The target is an MPN domain-containing protein. Its binding site combines a helical face bearing both charged and nonpolar side chains, a hydrophobic patch, and several loops with exposed backbone.

Target sequence: MIHTQPGLNEIFAHAEEAYPEEACGVVIGKPGDPSTNIIRRCANLANQYQQDDPIRYPRDARTAYIMDPKDLLRIQSEADAKGLEFVVIYHSHPDHEAYFSETDRDLALFDGEPLWPQMHYLVVSVKNGKVLYFKAFRWDAIKKEFAEEPSAVF

The binder is a nanobody (VHH), starting from this sequence: QVQLQESGGGLVQPGGSLRLSCAASGFPFSIDLMNWVRQAPEKGLEWVSAIWWDGEVFYYKDSVKGRFTVSRDNAKNTLYLQMNSLKPEDAAQYYCAKIPWGSAEGKNYRGQGTQVTVSS

Computed backbone of the complex, before any changes:
Amino acid sequence: MIHTQPGLNEIFAHAEEAYPEEACGVVIGKPGDPSTNIIRRCANLANQYQQDDPIRYPRDARTAYIMDPKDLLRIQSEADAKGLEFVVIYHSHPDHEAYFSETDRDLALFDGEPLWPQMHYLVVSVKNGKVLYFKAFRWDAIKKEFAEEPSAVF
Amino acid sequence: QVQLQESGGGLVQPGGSLRLSCAASGFPFSIDLMNWVRQAPEKGLEWVSAIWWDGEVFYYKDSVKGRFTVSRDNAKNTLYLQMNSLKPEDAAQYYCAKIPWGSAEGKNYRGQGTQVTVSS
Repeated sequence: MIHTQPGLNEIFAHAEEAYPEEACGVVIGKPGDPSTNIIRRCANLANQYQQDDPIRYPRDARTAYIMDPKDLLRIQSEADAKGLEFVVIYHSHPDHEAYFSETDRDLALFDGEPLWPQMHYLVVSVKNGKVLYFKAFRWDAIKKEFAEEPSAVF
Repeated sequence: QVQLQESGGGLVQPGGSLRLSCAASGFPFSIDLMNWVRQAPEKGLEWVSAIWWDGEVFYYKDSVKGRFTVSRDNAKNTLYLQMNSLKPEDAAQYYCAKIPWGSAEGKNYRGQGTQVTVSS
């Protein structure tokens, strides 16, 4: 649903290239049509934010990410010009499992309601510089929780 | 610390207009995506609009397109929402929000909100 094999390969390449730091980025496309998807990498500014304010941002890019707002603006402008929208947010977990953390959940919710009810969240596990597997998550409005989506076995 | 203060709400009749403001401090406002969200008892939380640091609009909810305009003044650290042609379904508590695009901060921030009431 949310990916093609070439699209996954680009995300995996990014995750391996960023190792041991978290890779992050977005996919723009038409919802429900993965053949329209365009993968766009974002710079991870977690190290800069930690250096500037370590009390508010105690984690560095090895365990956290902040997508560069300049990249997001550029990607949003491209999506508008092409009639596409943000359909996936992805990031990697260097040397950890692919899970949707409590922090990921808290950021995706505002007062318990999903900010982006149709967004797919893709998490890639990278260990020793190589992608092991990935998982995808999406809001389940009936159960009011984030649920793992069926994804290709890797 | 992050502080957000909304103002400009009130009571209007259908078809009326309001201009909301959000004064921001405690973070680098001029480099962040800023958001308007609203909450009403019957509808829950709705993402209304978002605007990039340079003034480019990221998002409008479909039901407000053409009626609402989000804007910002980075010199004053202020976010605005101009609401025209208001409808009863627009009645809600309106919040400005800082919503990070990443896990490093760990939470979203909003102000106390400002109430918009639309009644005939």

Residues are numbered sequentially along each chain, not by an antibody scheme. All structures and effects described here are a model's predictions, plausible but untested by experiment. Each mutant is built on the running best, initially the starting design.

We begin with A97K in CDR3, where the alanine rests against the target's F110. Note that this change weakens predicted affinity, so it is dropped. The mutant cannot be placed reliably on the target, but a long, charged lysine probably fits poorly beside that aromatic ring.

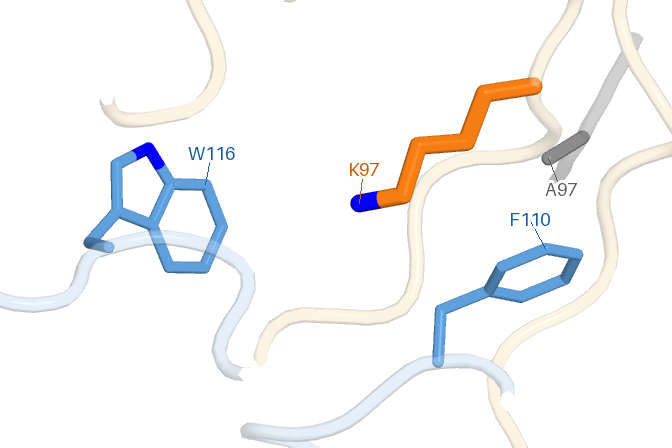
A97K, with the old side chain in gray, the new in orange, and target residues F110 and W116 in blue. Dashes in these pictures mark polar contacts in a single prediction; only those that persist from model to model count as bonds in the text.

A104S/N108V alters two CDR3 residues. A104 makes a backbone hydrogen bond with target Y65 and touches I66, while N108 hydrogen-bonds to the target backbone at D106, L107 and L109. Relative to the running best, the pair gives a far poorer predicted binder. No dependable pose emerges. Valine cannot make asparagine's side-chain hydrogen bonds, a likely cost, although the two changes cannot be separated.

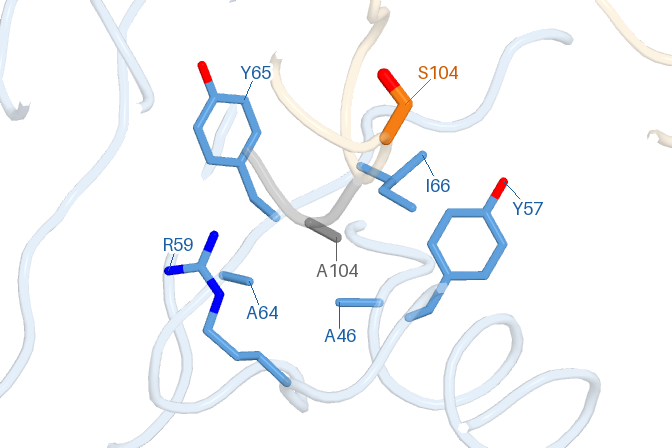
A104S, overlaid on the earlier pose, near target residues A64, Y65 and I66.

E105V replaces a CDR3 glutamate lying against target Y57. For modelled binding, it is very harmful. The new contacts are uncertain; perhaps a short, branched valine distorts the loop or suits the partly polar surroundings badly.

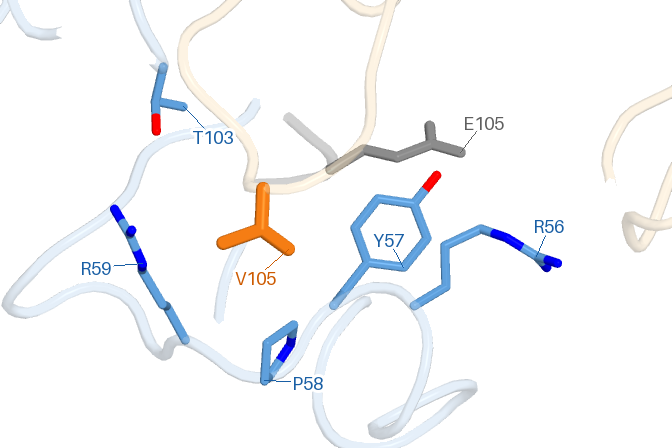
E105V with target residues R56, Y57 and R59.

A104Q returns to the alanine beside target Y65 and I66. Swap it in and the nanobody is expected to bind much like the running best, so alanine stays. Glutamine gives up the old contacts, but meets target Y57, R59 and A64 and hydrogen-bonds to the R59 backbone. The gains seem to offset the losses.

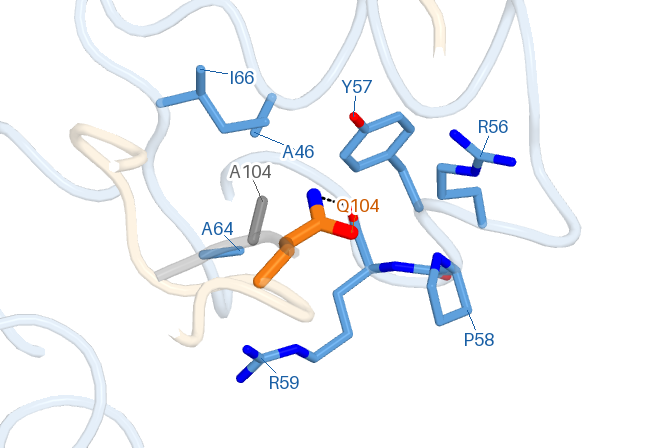
A104Q among target residues Y57, R59, A64 and I66.

G102K adds a side chain where CDR3 only grazes target Y65, I66 and L107. This change lowers predicted affinity, and the binding geometry is left unclear. The loop may need glycine's small size or its unusual backbone freedom.

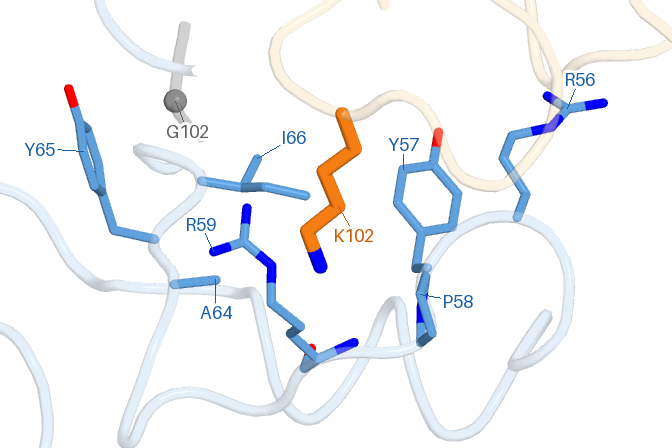
G102K, overlaid on the earlier pose, near target residues Y57, Y65 and I66.

E56M/F58T takes us to CDR2. E56 touches target L73, hydrogen-bonds to S77 and sits near the like-charged D80; F58 lies against target Q76 and F86. Compared with the running best, this mutant is computed to be a much poorer binder. It has no trustworthy pose. Losing a hydrogen bond and an aromatic contact together may be responsible, but neither change can be blamed alone.

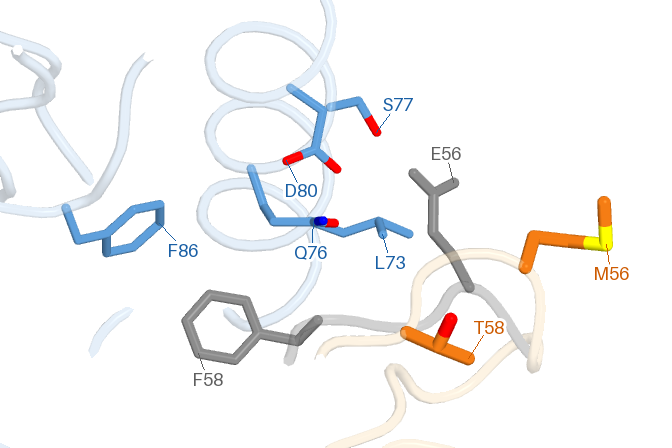
E56M/F58T, overlaid on the earlier pose, with target residues L73, Q76, S77, D80 and F86.

G102W/A104W puts tryptophans at two small CDR3 positions beside target Y65 and I66. For predicted binding, the pair is highly damaging. The complex is too uncertain to read contacts from, though two bulky rings plausibly crowd a loop that runs close to the target backbone.

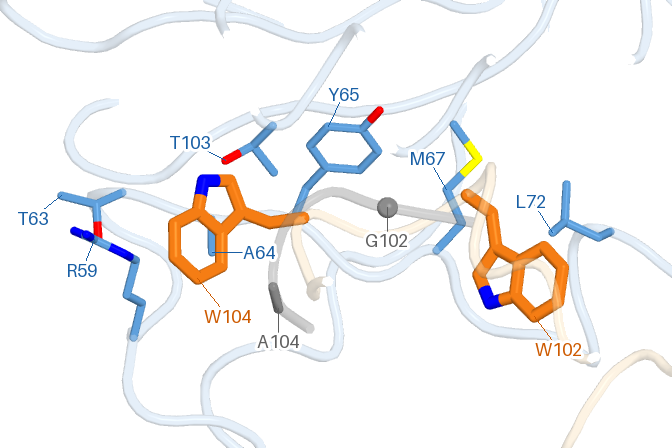
G102W/A104W with target residues R59, A64, Y65 and M67.

G106K changes another CDR3 glycine, which skims target T103, D106 and L107. With lysine swapped in, modelled binding ends up about the same, and glycine is retained. Lysine only brushes D106 and L107, which may explain the tolerance. A new salt bridge from binder E105 to target R56 brings no clear benefit.

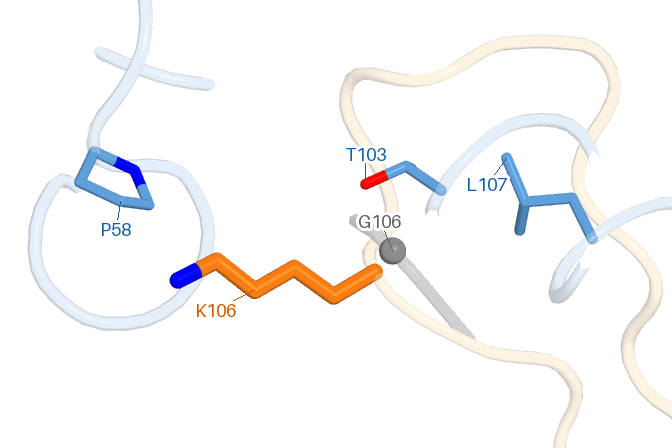
G106K with target residues P58, T103 and L107.

W52D replaces a CDR2 tryptophan that covers target P69, L72 and L73 and hydrogen-bonds to Q76. Note that predicted affinity improves, making this the running best. Aspartate forms a salt bridge with target K70. Binder L33 and W47 now reach target L73, while binder E56 loses its L73 and S77 contacts. Charge pairing and repacking along the helix apparently outweigh the lost ring.

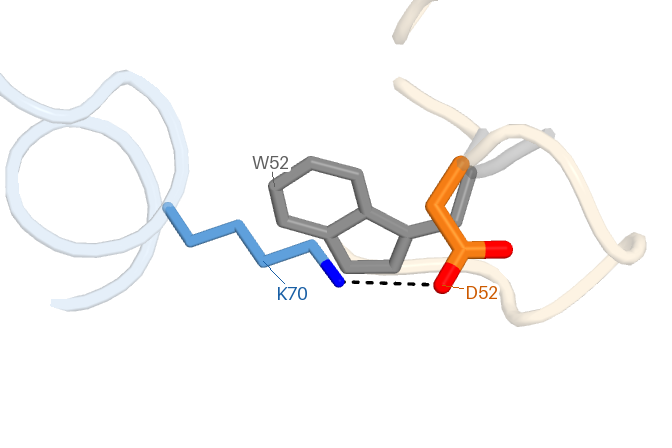
W52D beside target K70, with the old binder overlaid on the new pose.

Y59N changes a CDR2 tyrosine that now lies across target L73, Q76 and S77 and hydrogen-bonds to D80. Relative to the running best, it makes a poorer predicted binder. Asparagine keeps the Q76 contact and the D80 bond, and binder K65 gains a salt bridge to D80, but target L73 loses contact with binder positions 33, 47 and 59. The ring's broad packing therefore seems to matter.

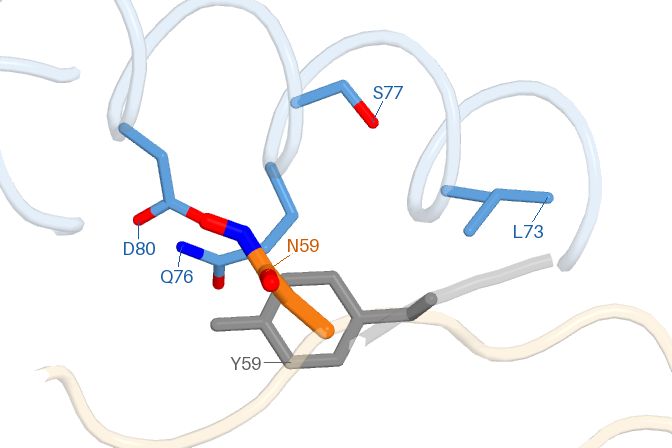
Y59N with target residues L73, Q76, S77 and D80.

N35I alters a CDR1 residue with no consistent target contact. For computed binding, it is essentially inconsequential and is not kept. Isoleucine also finds no steady partner. The pose shifts and sheds some contacts with target F110, R59 and Y65, so the contacts do not explain the unchanged result.

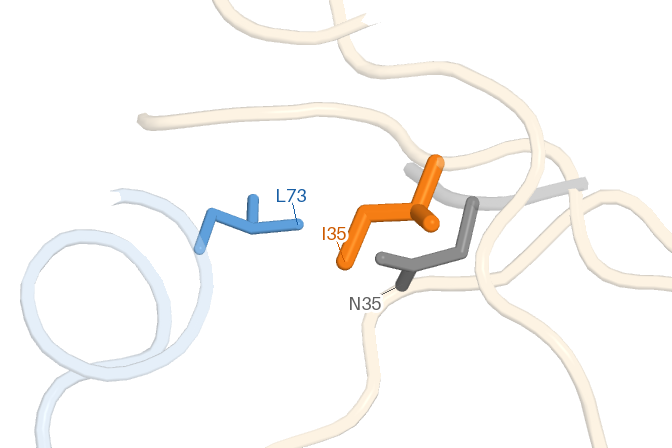
N35I with target residue L73.

I31Y/F58T pairs a CDR1 position lacking steady contacts with the CDR2 phenylalanine, now resting on target K70. Swap in both and the nanobody ends up a stronger predicted binder, so both are carried forward. Y31 touches target D52 and makes a backbone hydrogen bond with Y49, while T58 only skims target L73 and S77. Binder E56 gains a salt bridge to target R74, and binder I99 meets target L115 and W116. The new CDR1 foothold may help, but neither change is tested alone.

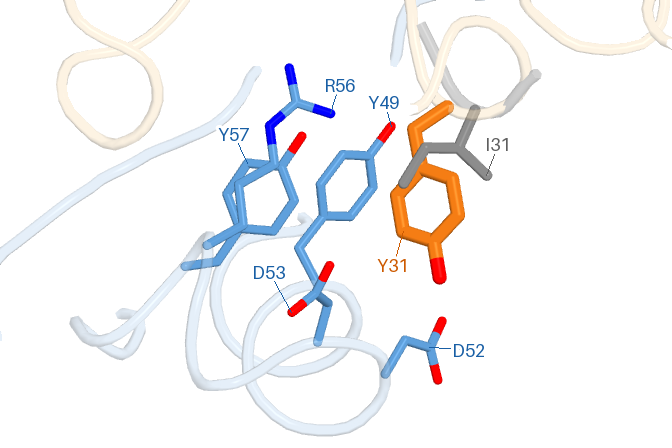
I31Y near target Y49, D52 and Y57, with the old binder overlaid on the new pose.

W53Q replaces a CDR2 tryptophan leaning on target K70. This change raises modelled affinity and joins the running best. Glutamine settles against target P69, as does binder D52, and binder Y59 gains contact with target L73, though I99 loses target W116. A smaller, polar residue may let CDR2 sit more snugly on the helix.

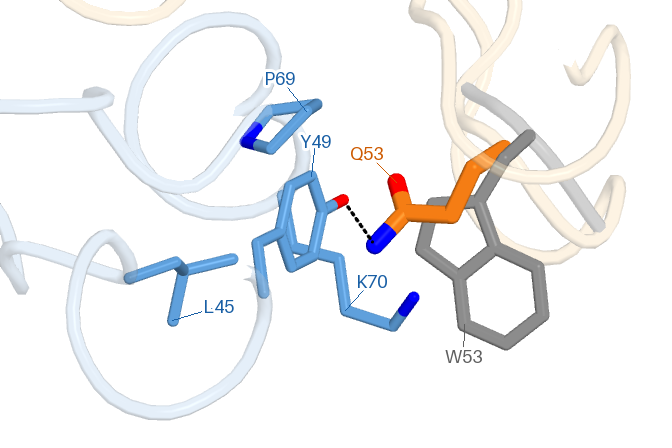
W53Q with target residues L45, Y49, P69 and K70.

Y31D/Y59V replaces two tyrosines: Y31 contacts target Y49, D52 and Y57, and Y59 contacts target L73, Q76 and D80. Against the running best, the mutant is predicted to be a far poorer binder. D31 scarcely reaches Y49, V59 retains only Q76, and both positions lose their hydrogen bonds. Lost aromatic packing is a likely cause, consistent with Y59N, although each change's share is unknown.

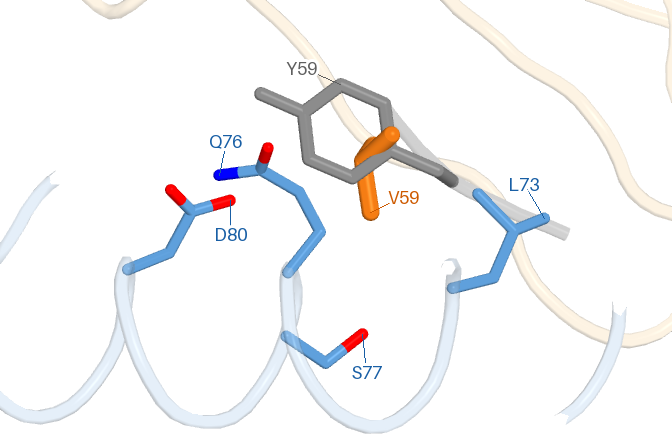
Y59V with target residues L73, Q76, S77 and D80.

G102I revisits the CDR3 glycine lightly touching target Y65, I66 and L107. For expected binding, it is harmful. Isoleucine contacts I66, but binder A104 loses both its own I66 contact and its backbone bond to Y65. As with lysine, a side chain here seems to disturb the loop's fit.

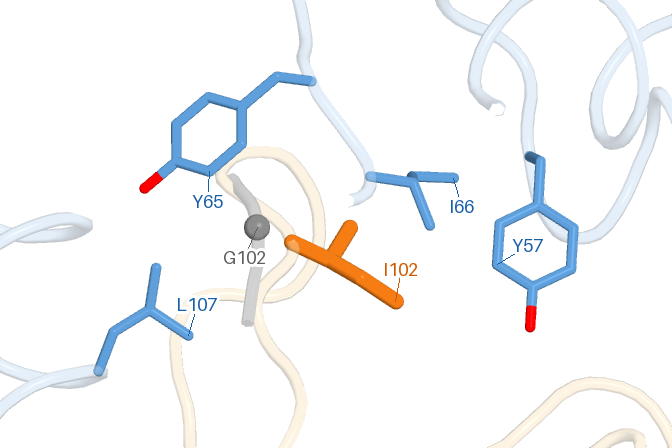
G102I with target residues Y57, Y65, I66 and L107.

F27W enlarges a CDR1 ring that just reaches target R56. Swap it in and predicted binding roughly matches the running best, so phenylalanine stays. Tryptophan lies more fully against R56, and binder Y31 adds a contact with target D53, but these additions evidently contribute little.

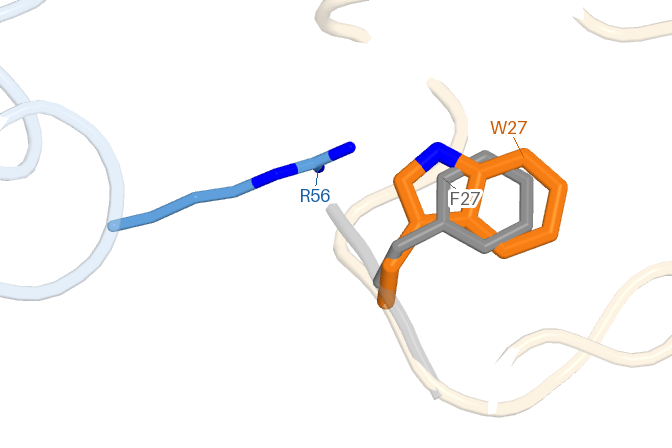
F27W beside target residue R56.

The best design overall carries I31Y/W52D/W53Q/F58T and is predicted to bind far better than the start.

Its sequence: QVQLQESGGGLVQPGGSLRLSCAASGFPFSYDLMNWVRQAPEKGLEWVSAIDQDGEVTYYKDSVKGRFTVSRDNAKNTLYLQMNSLKPEDAAQYYCAKIPWGSAEGKNYRGQGTQVTVSS

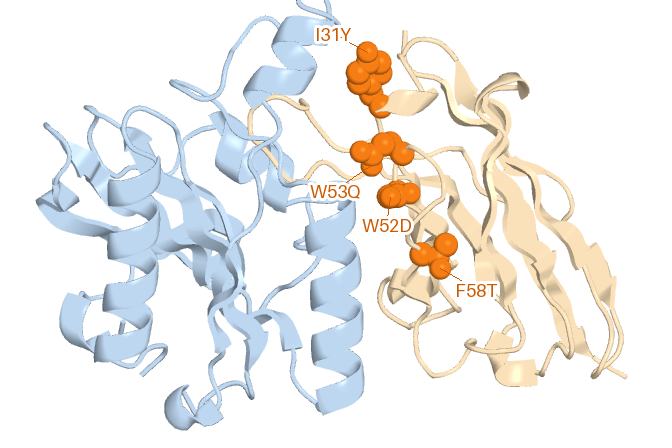
The final complex, with the target in pale blue, the binder in pale orange, and side chains that differ from the start as orange spheres.

What does this target want from a binder? The predictions favor a close-fitting CDR3. Its W101, never varied here, sits among target M67, L72, F86, I89 and W116, while S103 and A104 pair with the backbone of target Y65. The preferred loop keeps a small A97 against target F110, glycine at 102, glutamate rather than valine at 105, and a polar N108 bonding to the target backbone.

Along the helix, the predictions favor acidic CDR2 residues, with D52, D54 and E56 around target K70, and a modest, polar Q53 against target P69. Tyrosines suit both flanks: binder Y31 beside target Y49, and binder Y59 across target L73, Q76 and D80. They argue against tryptophan at binder positions 52 and 53, lysine at 97, bulk at 102 and loss of the ring at 59.